Reading nanobody mutations against a Hymenobacter DUF4377 protein

The target, a DUF4377 domain-containing protein from Hymenobacter or possibly one domain of it: MKAIPLLALATVSLLTVSSSCHKKEDVSPASDLTSGRLVKLETTLDGTGQNPRPRWRIDVTPLSLAGYQGTLYQQVKTFSLPATADYQVGQTITFHYQLVPYAQQTPWKTQYEWLAVPAMPPGATALPEITLTDTSK

The starting nanobody: QVKLQESGGGLVQPGESLTLSCAVSVRVGRLARVGWYRQAPGKQREMVASIYFRGYKNYLDSVKGRFTVSRDNTKNTVKLQMNSLKPEDTAIYYCNAFEDTYDSDYFYWGQGTQVTVSS

The two are predicted to dock like this:
């Protein structure tokens, strides 16, 4: 009866099709609606010292998300919001989010992160990164 | 605490040049951003030129190609070379520094130096 697993392995090569059915696309945004308070707006630069981008830190308590080495945090960082006057520190917003895998985090950092020793508490470097959709004030 | 001291302001005619200098009390390379703002009477203070800690420079559109900001990490100075000056450049020019930390933002201002371009 385990001969079917070998045929299933042959059909597993069709997982390219199932992987296109994707998984991430099936995440229900409504089940992940989150409320967060804007904590700080930061200016970041890329690894060549160019291309400034605004980054927001958000308090998402009581939600906890995994950052560096799987440690859970109730503060997160995002590049999904502009630096416009439409957003202010202390403001509560609602949104759906996706957690960015730590190894794939956006390689833009603040001055204090670019200067930090990696073995020391890295400030915002350890925090989870999220992308936001459907943001409401 | 960061202290900033401007020099180099004055009265000039249109088309002339000035160099503003700002002495910084700490190693200028540790600051997240340093640069120059200006304020004309009755107007809001506006960014003129800035240098980020990794060398990215940003300019007000109306001064691009005429003004050059630079810093000297050895002398702890920030300079603004102003060429082809126009009456619209008349303002008090302020040296500014921004020090960024995880918890707080610190902004430092000099006392300002007057630049007057006669018409």
């Amino acid at each position: 009866m385990k001969a079917i697993p070998l045929l299933a392995l042959a059909t597993v090569s069709l997982l390219t099709v199932s992987s296109s059915c994707h998984k991430k696309e099936d995440v229900s945004p409504a089940s992940d609606l989150t409320s967060g308070r804007l904590v700080k707006l930061e200016t970041t630069l890329d690894g060549t010292g160019q291309n400034p981008r605004p980054r927001w830190r958000i308090d998402v308590t009581p939600l906890s998300l995994a950052g560096y080495q799987g440690t859970l945090y109730q503060q997160v960082k995002t590049f999904s919001l502009p630096a416009t006057a439409d957003y202010q520190v202390g403001q509560t917003i609602t949104f759906h989010y996706q957690l960015v895998p730590y190894a794939q985090q956006t390689p833009w950092k603040t001055q204090y992160e670019w200067l930090a020793v990696p073995a020391m508490p890295p400030g915002a470097t350890a925090l989870p990164e999220i992308t936001l959709t459907d943001t409401s004030k | 605490q960061v202290k900033l001291q401007e020099s180099g302001g004055g009265l000039v005619q249109p088309g002339e040049s000035l160099t503003l200098s700002c002495a910084v009390s700490v190693r200028v390379g540790r600051l997240a951003r340093v640069g120059w703002y200006r304020q004309a009477p009755g107007k809001q203070r506006e960014m003129v030129a800035s240098i980020y800690f990794r060398g990215y420079k940003n300019y007000l559109d109306s001064v691009k190609g005429r003004f050059t900001v630079s810093r000297d990490n050895t002398k702890n100075t920030v300079k603004l070379q102003m060429n082809s000056l126009k009456p619209e450049d008349t303002a008090i020019y302020y040296c500014n520094a921004f020090e960024d930390t995880y918890d707080s933002d610190y902004f430092y201002w000099g006392q300002g130096t007057q630049v007057t371009v006669s018409s």

The target site spans strands (Lys40 to Thr43, Arg57, Gln75), loops (Leu45, Gly49 to Pro52, Thr110, Gly123) and helices (Gln111, Tyr112, Trp114, Ala124). The nanobody's CDR1 lies by Gln111, CDR2 covers the area around Leu45, and CDR3 reaches Lys40, Arg57 and Tyr112. Numbering is sequential along each chain.

All structures and outcomes here come from computation, with no affinity measured. Each mutant is made from the best nanobody so far, the incumbent, and compared with it.

What does G29L do in CDR1? The modelled interface is essentially unchanged, and the incumbent stays. Gly29 has no steady contact, whereas Leu29 hydrogen-bonds to target Gln111, but through its backbone, which needs no leucine side chain.

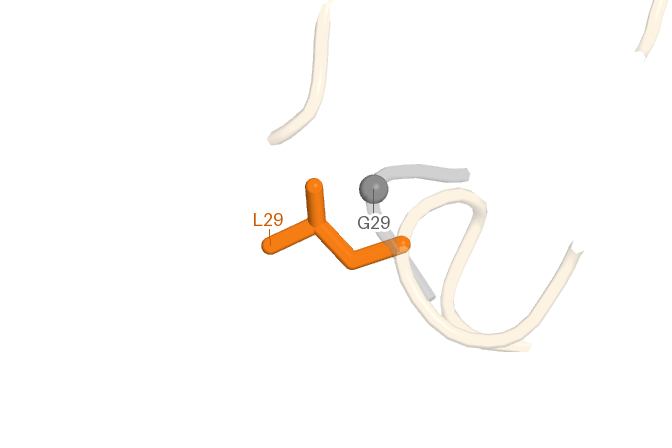
G29L, with no target residue near enough to draw; close-ups show old side chains in gray, new ones in orange and target residues in blue. Here and below, any dashes link polar atoms that lie close in one sampled model; the discussion ignores those that don't recur across predictions.

How do R54T in CDR2 and D105T in CDR3 fare? The mutant ranks higher and becomes the incumbent. Thr54 keeps arginine's packing on target Leu45, Gly49 and Trp114, while its hydrogen bond goes to the backbone of Gly49 instead of Gly47. Thr105 replaces a salt bridge to target Lys40 with a hydrogen bond, and the binder's Phe98 settles against target Thr43. Small polar side chains seem sufficient at both positions, though neither mutation can be credited alone.

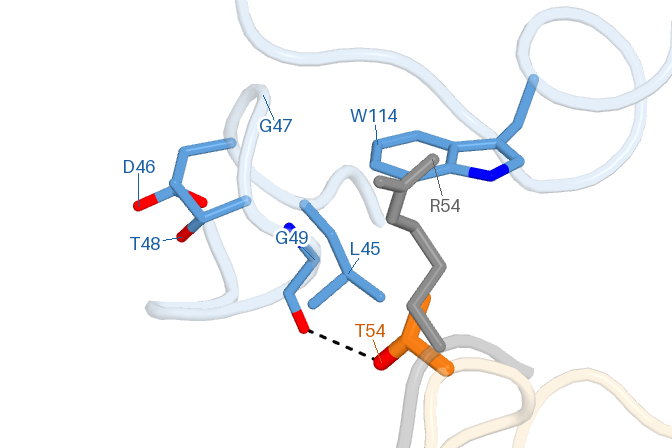
R54T beside target Leu45, Gly47, Gly49 and Trp114.

What follows from F98L in CDR3? The modelled interaction gets stronger, and Leu98 is carried forward. Phe98 rests against target Thr43, which leucine only grazes, but the binder's Asp100 gains a hydrogen bond to the Thr43 backbone. The smaller side chain may let the loop sit more favorably against that strand.

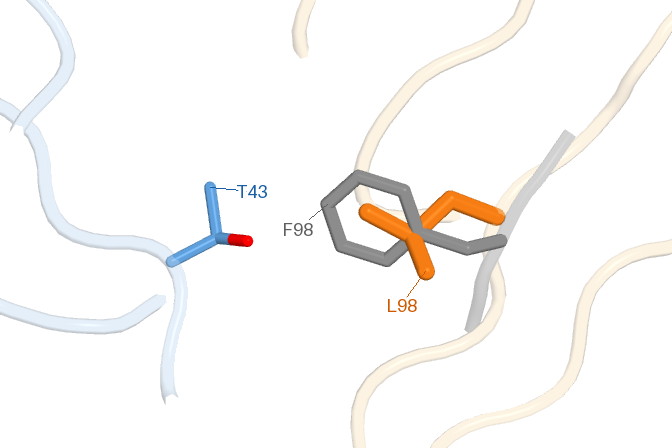
F98L beside target Thr43.

What about R30S, N58E, D100E and D103E, spread over the three CDRs? The modelled interface improves, and all four enter the incumbent. Glu100 retains aspartate's salt bridge to target Lys40 and its bond to the Thr43 backbone. One carbon longer, it also hydrogen-bonds to the Thr43 side chain and packs against Glu42, Thr43 and Tyr112. Ser30 takes over a backbone bond to target Gln111 from the binder's Gly29, while Glu58 and Glu103 remain peripheral. Glutamate's reach at 100 is a plausible cause, but it is not isolated.

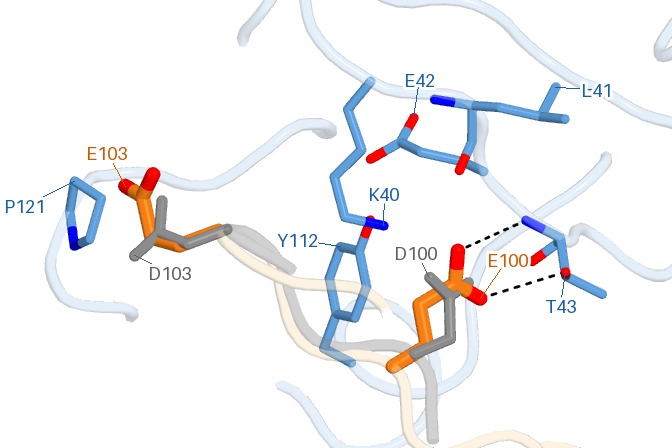
D100E and D103E with target Lys40, Glu42, Thr43 and Tyr112.

Where do T54M and Y102G lead? The mutant scores far below the incumbent, and its pose shifts. In CDR3, Tyr102 hydrogen-bonds to target Arg57 and Gln75 and lies against Arg57, Tyr112, Gly123 and Ala124; glycine offers only a backbone bond to Lys40. Met54 still packs but loses the bond to target Gly49, and the binder's Glu100 and Thr105 let go of Lys40. Removing the ring probably costs most, although methionine may contribute.

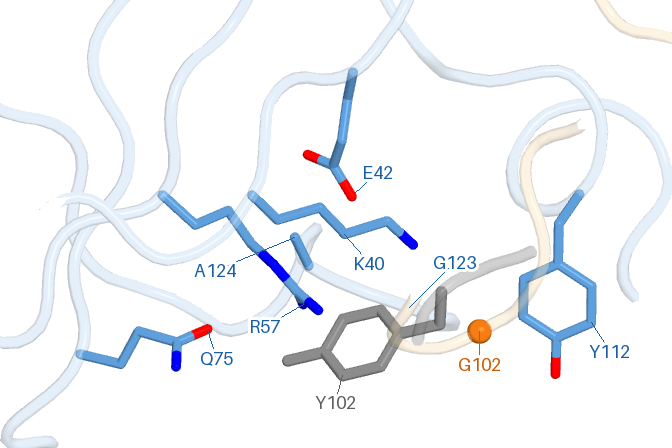
Y102G among target Lys40, Arg57, Gln75, Tyr112 and Ala124.

How does the combination F53I, T54R, L98R and T105P compare? It ranks far lower, with no reliable pose from which to read new contacts. The incumbent's Phe53 lies against target Leu45, Thr110, Gln111 and Trp114, a surface isoleucine may cover poorly. Proline cannot supply Thr105's hydroxyl to target Lys40, and Arg98 puts a charge near Thr43. Arg54 is a weaker suspect, since the starting design accommodates it.

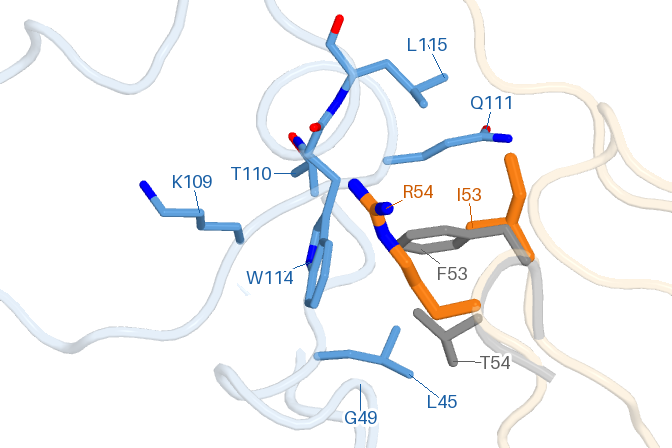
F53I and T54R, laid onto the incumbent's pose near target Leu45, Gly49 and Trp114.

What is the effect of T101S with Y102A? The modelled interface deteriorates. Ser101 preserves the backbone bond to target Lys40. Ala102 keeps the backbone bond to target Arg57 and contact with Tyr112, but gives up tyrosine's side-chain hydrogen bonds and wider packing. The binder's Glu100 also loses a bond to Thr43. The missing ring is the likelier cause.

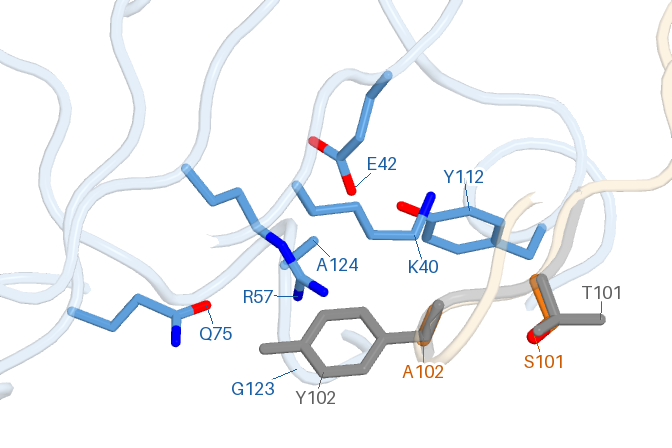
T101S and Y102A near target Lys40, Arg57, Gln75 and Tyr112.

What does G29L do in the present incumbent? It is predicted to be harmless but no help, so glycine stays. Leu29 gains a backbone bond to target Gln111 as the binder's Ser30 loses its own, which looks like an even trade.

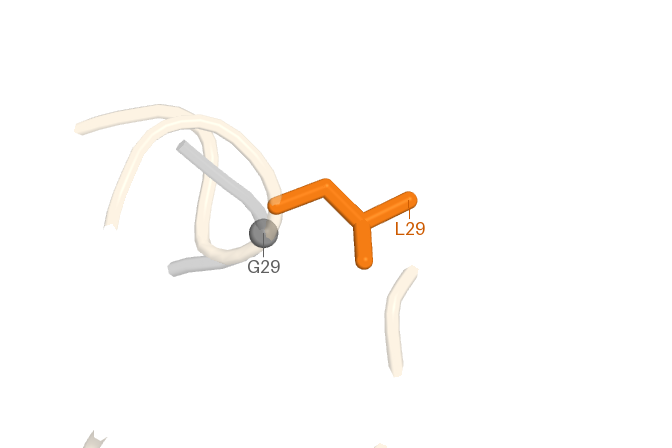
G29L, with no target residue within drawing range.

How does F53L fare alongside T101I? The mutant scores far below the incumbent and cannot be placed with confidence. Leucine is hydrophobic but lacks the flat face that Phe53 presents to target Leu45 and Trp114. Ile101 replaces a hydroxyl with a larger, nonpolar group where the backbone bonds to target Lys40. Either could be responsible.

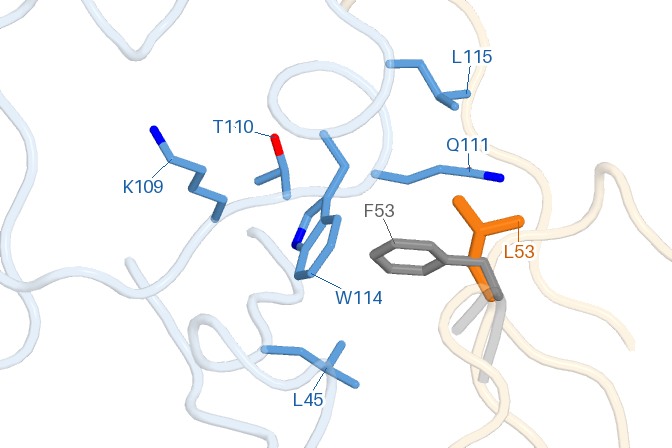
F53L, laid onto the incumbent's pose near target Leu45, Thr110, Gln111 and Trp114.

What happens with Y56F and Y102W? The ranking holds about level, and neither is adopted. In CDR2, Phe56 packs on target Leu45, Gln50 and Pro52 just as tyrosine does, so the hydroxyl seems dispensable. Trp102 loses the side-chain hydrogen bonds to target Arg57 and Gln75, but stays against Arg57, Tyr112 and Ala124 and reaches Pro121 and Leu127. Its broader ring may compensate.

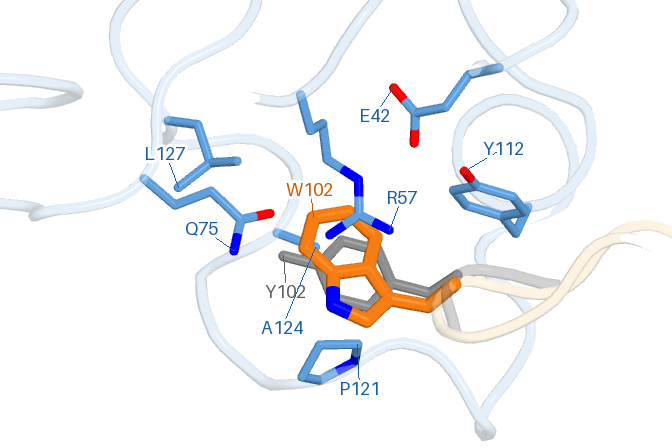
Y102W among target Arg57, Tyr112, Pro121, Ala124 and Leu127.

What does F107D do in CDR3? The modelled interaction is about as strong as before, and Phe107 stays. Neither side chain makes steady contact with the target, which probably explains why so large a chemical change matters so little.

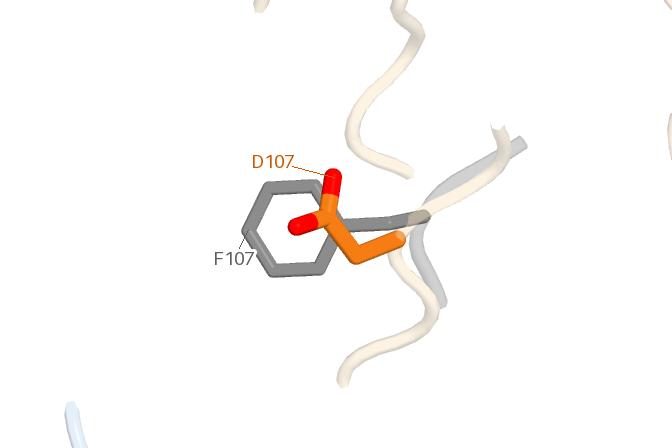
F107D, with no target residue close enough to show.

How do Y52F and Y102I compare with the incumbent? Together they are predicted to be harmful. Phe52 in CDR2 keeps tyrosine's packing on target Thr43, Leu45 and Pro52. Ile102 keeps the backbone bond to target Arg57 and touches Tyr112 and Gly123, but loses the side-chain hydrogen bonds and the packing on Arg57 and Ala124. The binder's Glu100 again drops a bond to Thr43. Hydrophobicity alone seems insufficient at 102.

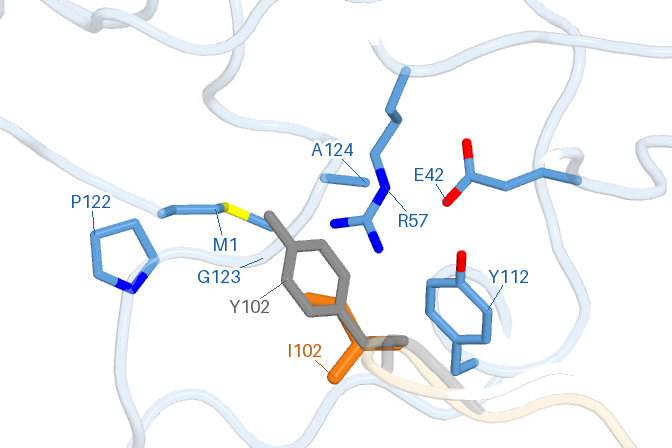
Y102I near target Arg57, Tyr112, Gly123 and Ala124.

What comes of S30P, T101V, S104G and T105I? The mutant ranks far lower, and its placement is uncertain. Proline restricts the backbone where Ser30 bonds to target Gln111. The other three mutations strip hydroxyls from CDR3 near target Lys40, to which both threonines hydrogen-bond, Thr101 through its backbone. That stretch may need its polarity, but the causes cannot be separated.

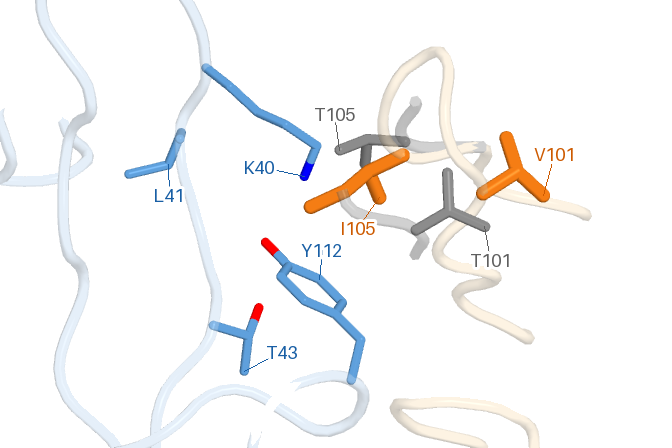
T101V and T105I, laid onto the incumbent's pose near target Lys40, Thr43 and Tyr112.

What about L31R in CDR1 with S104A in CDR3? The modelled interaction gets weaker. Leu31 only brushes target Gln111, whereas Arg31 bonds to it through the backbone and packs on Leu115. However, the binder's Ser30 loses its bond to Gln111, and Phe53 and Thr54 lose contact with target Thr110 and Trp114, respectively. Ala104, like serine, scarcely meets target Lys40. The new contacts may come at the expense of CDR2's fit.

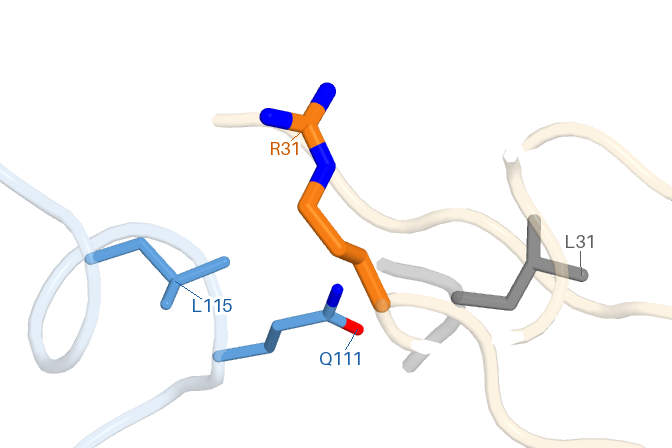
L31R near target Gln111 and Leu115, with the old binder laid onto the new pose.

Where does the set F53I, T54R, E58N and T105P rank? It falls far below the incumbent, without a trustworthy pose. Leu98 is retained here, so the earlier loss of pose with Ile53, Arg54 and Pro105 need not depend on Arg98. Arg54 and Asn58 both occur in the starting design, leaving suspicion on the lost ring at 53 and on proline beside target Lys40.

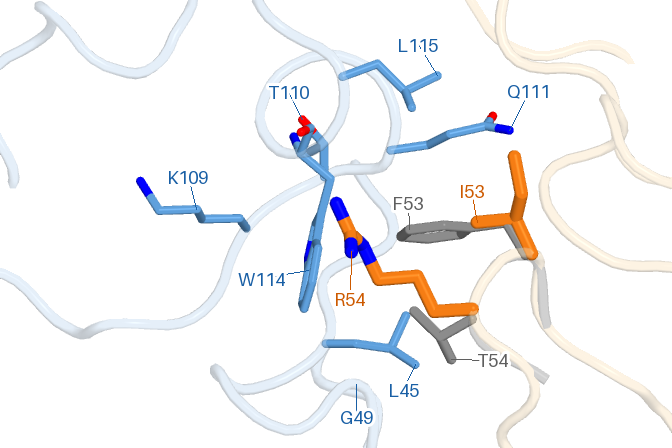
F53I and T54R, superimposed on the incumbent's pose by target Leu45, Gln111 and Trp114.

How do F53N, E100Q, T101Y and Y102W fare? The mutant scores far below the incumbent, and no dependable pose emerges. Asn53 puts a small polar group where a ring meets target Leu45 and Trp114, Gln100 cannot form the salt bridge to target Lys40, and Tyr101 adds bulk nearby. Trp102 is tolerated alongside Phe56, so the other three are likelier causes.

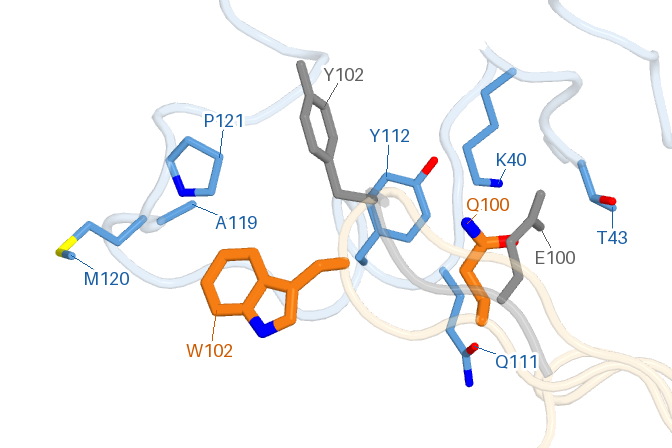
E100Q and Y102W, laid onto the incumbent's pose near target Lys40, Thr43, Tyr112 and Pro121.

The best design overall carries R30S, R54T, N58E, F98L, D100E, D103E and D105T. It ranks far above the start, and its predicted interface is confident.

Its sequence: QVKLQESGGGLVQPGESLTLSCAVSVRVGSLARVGWYRQAPGKQREMVASIYFTGYKEYLDSVKGRFTVSRDNTKNTVKLQMNSLKPEDTAIYYCNALEETYESTYFYWGQGTQVTVSS

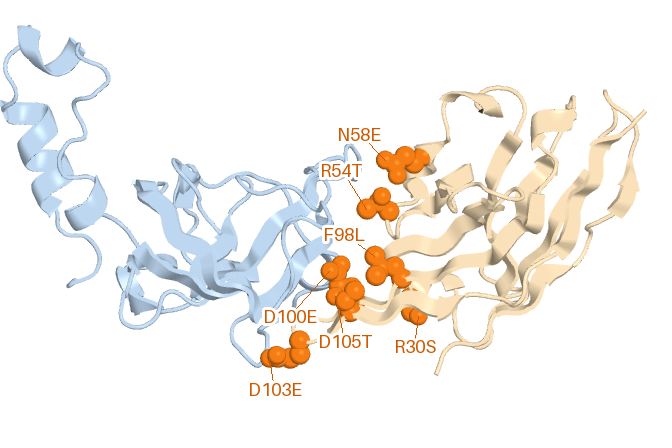
The final complex, with the target in pale blue, the binder in pale orange and side chains that differ from the start as orange spheres.

Against this target, the predictions favor an interface carried by CDR2 and CDR3. In CDR2, they favor aromatic rings at 52, 53 and 56 around target Leu45, Pro52 and Trp114, with a small polar Thr54 bonding to Gly49. In CDR3, they favor a large aromatic at 102, tyrosine or tryptophan, against target Arg57 and Tyr112. Glu100 supplies charge and reach for target Lys40 and Thr43, supported by small polar residues at 101 and 105, and leucine is preferred to phenylalanine at 98. CDR1 contributes a backbone bond to target Gln111, while the mutations tried at 29 and 107 make little difference.

The predictions disfavor small or aliphatic residues at 102, replacing Phe53, hydrophobic residues at 101, and proline or isoleucine at 105. Each of these appears only alongside other mutations, so its individual cost remains an inference.